A helical minibinder against toxin CSTX-20

A phenylalanine set between an arginine and a leucine was the landmark of this loop-rich site on CSTX-20, a toxin from Araneoidea spiders. The structures and outcomes that follow came from computation, and are plausible predictions that nobody has measured.

Target sequence: MNRIILAAFVICAYLAVCEAKKCSSQSDCADDECCIQVTRFLSPTCRKLKQKDDFCLSEETKNEDKYLFACPCAPGLKCKPEKTTDDNGIVTFLNTRCVEE

Starting binder, 72 residues: NHMPKEDAKKLFRDLLKDILEKTKNPQVARLAIQIVKAVIEFIDEQGEEIPEEIVREMMKEIQEHLDKLENQ

The binder met the target through helices 2 and 3. Every mutation below was made in the binder, on the running best of the moment.

1. Flagging Q34M: probably a looser binder than the starting design. In helix 2, Q34 had packed against the target's F55 and hydrogen-bonded to S58, including its backbone. Methionine lacks the amide for those bonds, which may explain the decline, though the mutant could not be placed reliably.

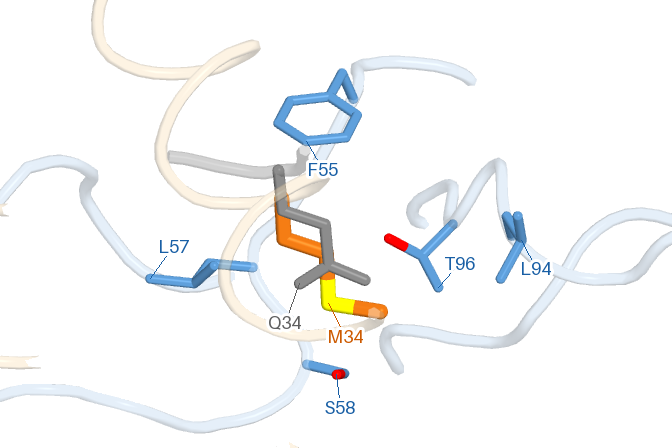
Q34M near target F55, L57 and S58, with the old side chain gray, the new one orange and target residues blue. Only one of the repeated predictions is pictured each time, with dashes for its possible hydrogen bonds; the text goes by what most predictions agree on, which may be fewer bonds.

2. Helix 2 received I33V, and the predicted outcome for binding was no change. Valine only grazed the target's L94, where isoleucine had packed, while binder Q34 gained contacts with target L57 and T96. Close packing on L94 seemed dispensable.

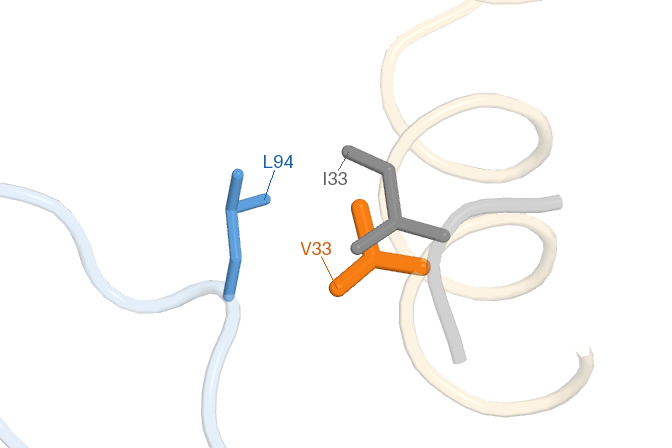
I33V beside target L94.

3. What I35L, K37L and I54K did, basically, was reduce predicted binding. I35 had rested on the target's F69 and I54 on L42, while K37 had packed against F55 and hydrogen-bonded to N95. No trustworthy pose emerged, and the blame could not be divided.

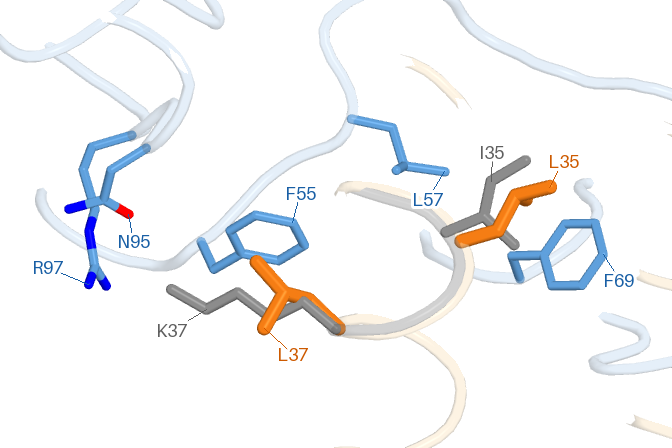
K37L and I35L with target F55, F69, N95 and R97.

4. With Q34I, the binder likely ranked far below the running best. Its pose was uncertain, but isoleucine, like methionine, could not replace glutamine's hydrogen bonds to target S58. Branching close to the backbone may have made the fit worse still.

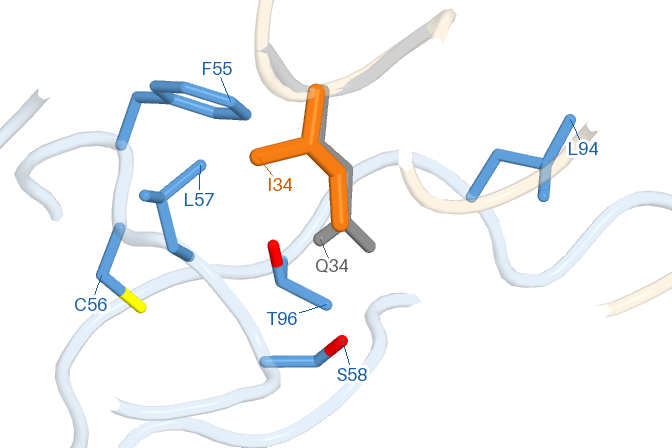
Q34I laid onto the earlier design's pose, near target F55, L57 and S58.

5. E45Q, E53D and M58G were flagged as probably loosening binding. E45 had formed a salt bridge with the target's R47, M58 had covered V38 and T39, and E53 had made no lasting contact. Lost charge, lost packing or a helix destabilized by glycine could each have mattered, and no dependable pose helped to distinguish them.

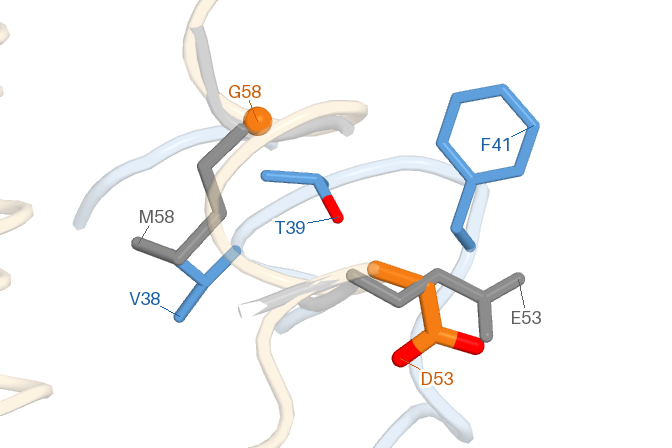
M58G and E53D with target V38, T39 and F41.

6. The binder was given I35V, F42S and E53Y, and the outcome was a steep predicted decline. Valine shortened the side chain that had met target F69, and serine removed the ring that had met V38. Thinner hydrophobic packing was a plausible cause, but the pose was unresolved and no mutation was isolated.

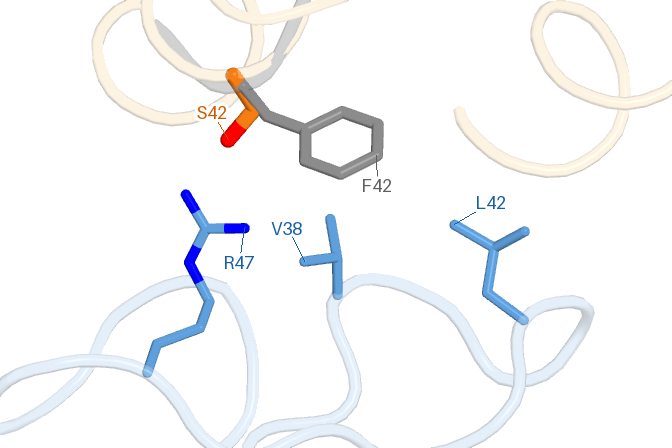
F42S laid onto the earlier design's pose, near target V38, L42 and R47.

7. What F42Y did was leave predicted binding as it was. Tyrosine kept the helix 2 ring against the target's V38 and also reached L42. There was apparently room for a hydroxyl, but no reward for it.

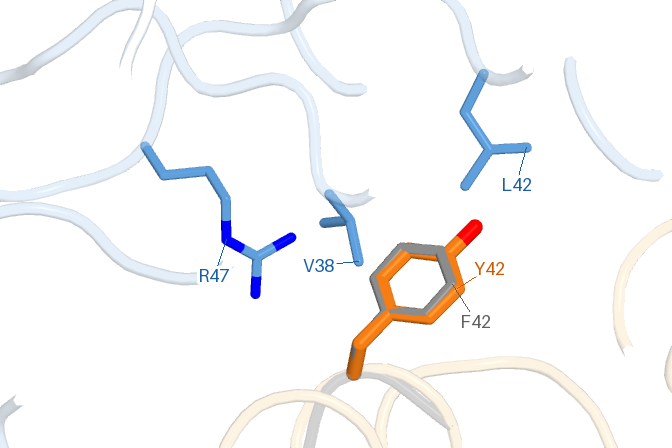
F42Y near target V38, L42 and R47, with the old binder laid onto the new pose.

8. With Q34L, F42L and E45Y, the design likely ranked far below the running best as a binder. It gave up the amide facing target S58, the ring on V38 and the charge paired with R47, and found no convincing pose. The result agreed with the earlier replacements of Q34, without singling out that position.

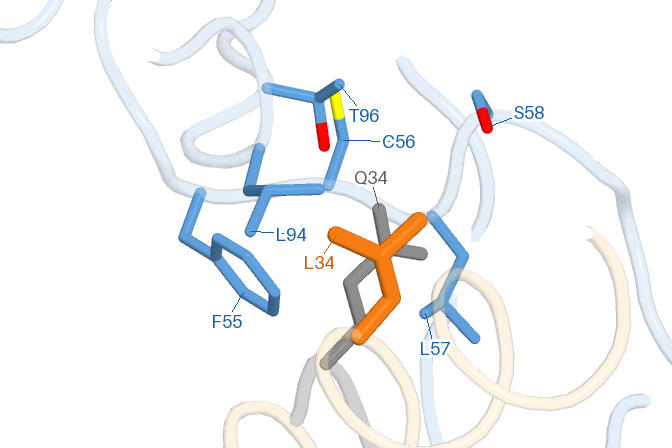
Q34L near target F55, L57 and S58.

9. Flagging K37R: probably tighter, and the new running best. Like lysine, arginine packed on the target's F55 and hydrogen-bonded to N95, despite the positive R97 nearby. Elsewhere, binder Q34 reached target L57 and binder E57 reached T39. The flat guanidinium group may have suited F55 and N95 better, but the unchanged partners at position 37 left the gain unexplained.

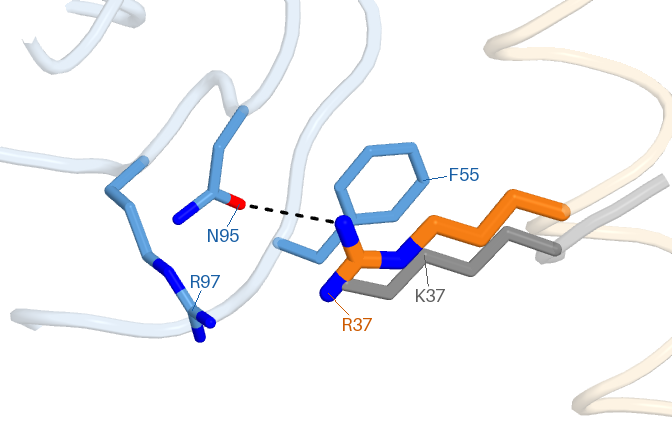
K37R with target F55, N95 and R97.

10. E61K was introduced in helix 3, and predicted binding declined. Glutamate had packed on the target's T39, whereas lysine merely brushed N63, L68 and F69. Binder M58 also lost T39, although binder V39, F42 and E57 gained contacts. In this setting, reduced packing on T39 or a positive charge near target R40 may have outweighed those gains.

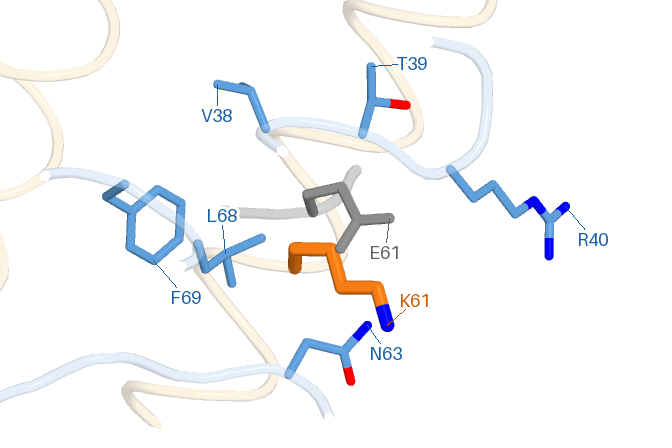
E61K with target T39, R40, N63, L68 and F69.

11. What R37L did, basically, was reduce predicted binding. Leucine still lay against the target's F55 and removed the like charge near R97, but it lost the hydrogen bond to N95. That bond appeared to be worth more than relief from the repulsion.

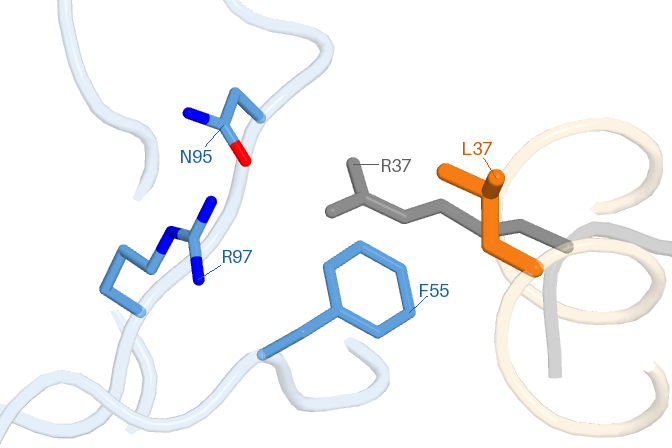
R37L with target F55, N95 and R97.

12. With E61Q, the binder likely ranked alongside the running best. Glutamine kept the packing on target T39 and hydrogen-bonded to the backbone of R40, which binder E57 now touched too. A negative charge seemed unnecessary at position 61.

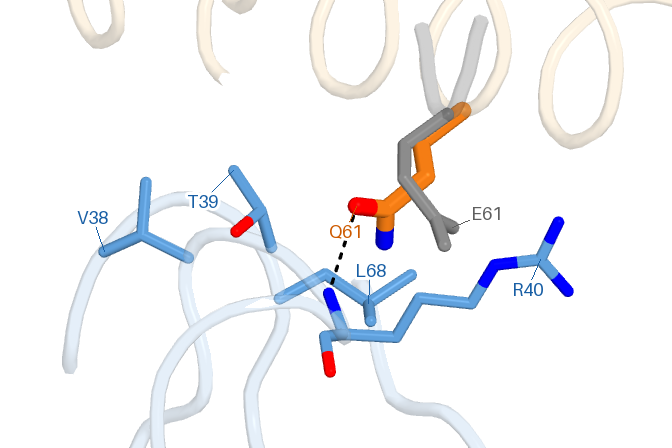
E61Q with target T39 and R40.

13. Flagging E53T: probably indistinguishable from the running best in binding. This helix 3 glutamate had only skimmed the target's F41, and threonine made no persistent contact. Binder I33 also slipped off target L94, again suggesting that this packing was expendable.

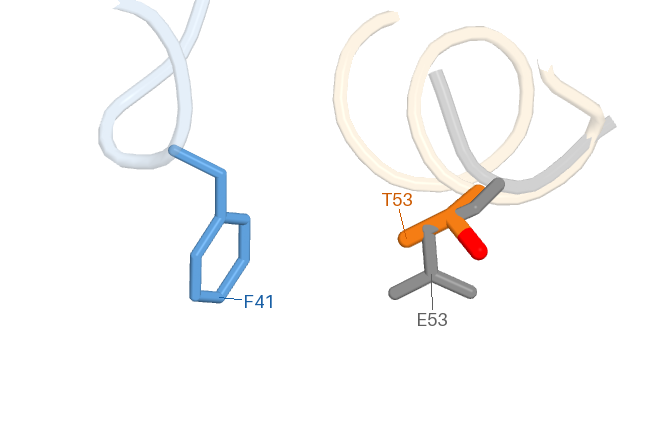
E53T near target F41.

14. Helix 2 received Q27R, and the predicted outcome for binding was an improvement. Q27 had hydrogen-bonded to the target's E59 in the starting design, but had no stable partner in the running best. Arginine packed along E59 and formed a salt bridge, probably helped by both its reach and its charge. This design became the running best.

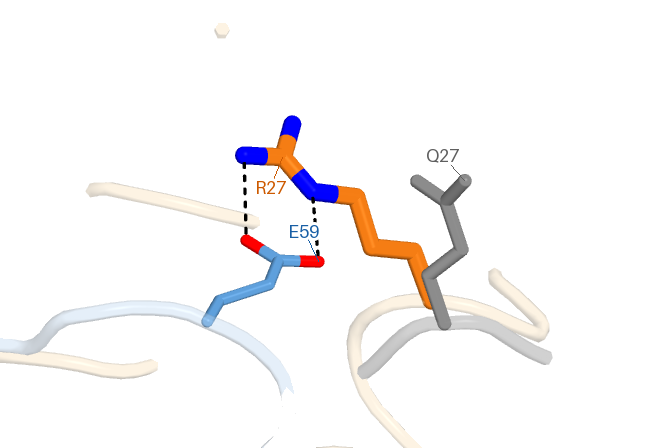
Q27R beside target E59.

15. What R37F, E53D and I62F did together was reduce predicted binding. Binder F37 kept target F55 but lost the bond to N95, as leucine had. In helix 3, D53 let go of target F41, and F62 hardly met F69, where isoleucine had packed. Any of these losses could have contributed.

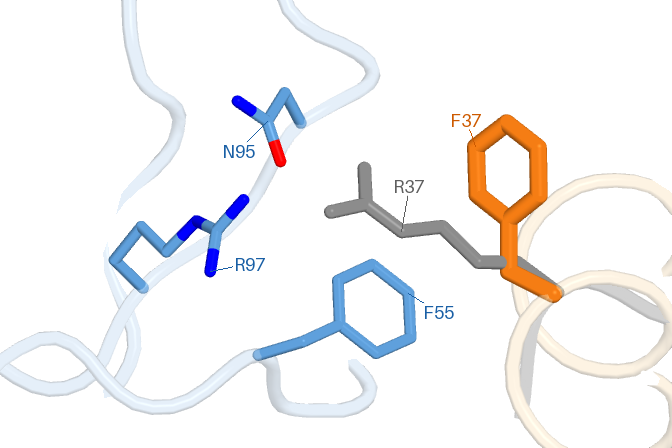
R37F with target F55, N95 and R97.

16. With E57D, the binder likely ranked level with the running best. The shorter helix 3 acid stayed on the target's F41 but left T39, and binder E53 lost its packing on F41. Neither contact seemed essential.

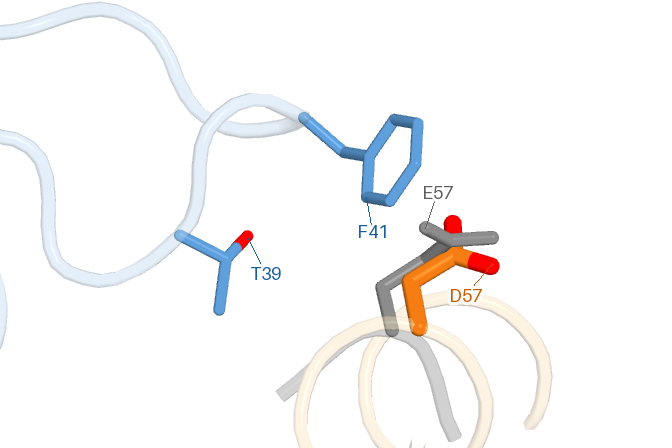
E57D with target T39 and F41.

17. Flagging I54F, E57D and E61K: probably tighter, and adopted as the running best. In helix 3, F54 extended isoleucine's packing on target F41 and L42 to T39. K61 gave up glutamate's packing on T39 and salt bridge with R40. D57 took over that bridge, packed along T39, R40 and F41, and hydrogen-bonded to T39 and the R40 backbone. Binder V39 gained target F69, while binder H65 lost it and binder M58 left T39. Alone, E57D had been neutral and E61K unfavorable on an earlier background, so the mutations may have cooperated. I54F was never tested separately.

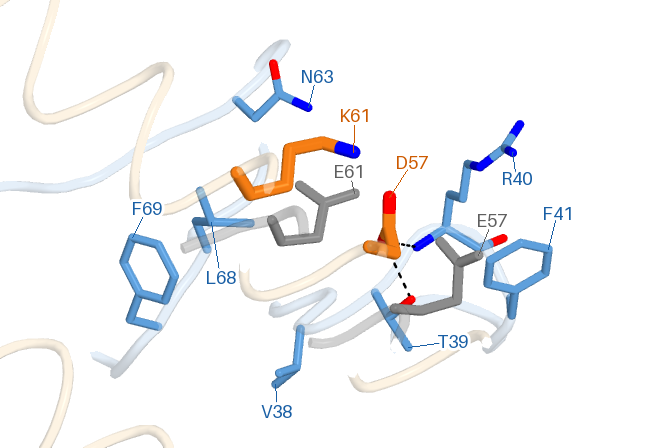
E57D and E61K with target T39, R40, F41, L68 and F69.

The best design overall carried Q27R, K37R, I54F, E57D and E61K. It was predicted to bind far better than the start, with a confidently modelled interface.

Final binder: NHMPKEDAKKLFRDLLKDILEKTKNPRVARLAIQIVRAVIEFIDEQGEEIPEEFVRDMMKKIQEHLDKLENQ

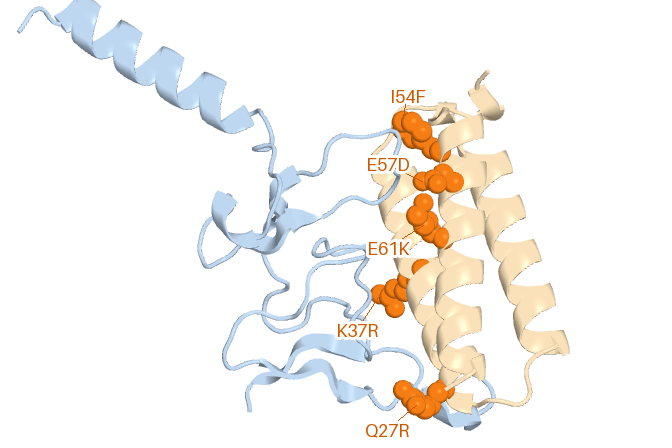
The final complex, target pale blue and binder pale orange, with side chains that differ from the start as orange spheres.

On helix 2, the predictions favored glutamine at 34, hydrogen-bonded to the target's S58 and T96; arginine at 37, lying on F55 and bonded to N95; and arginine at 27, paired with E59. They argued against hydrophobic replacements at 34 and 37. Position 42 accepted either phenylalanine or tyrosine against target V38 and L42, while 33 and 53 tolerated smaller side chains.

On helix 3, they favored an aromatic ring at 54 over the target's F41 and L42, together with aspartate at 57 engaging T39 and R40. Lysine at 61 was favored only in that company. The best design also kept I35 and I62 against target F69, M58 against V38 and E45 paired with R47. Those positions were altered only in combinations, all predicted to bind worse, so keeping them was the cautious choice.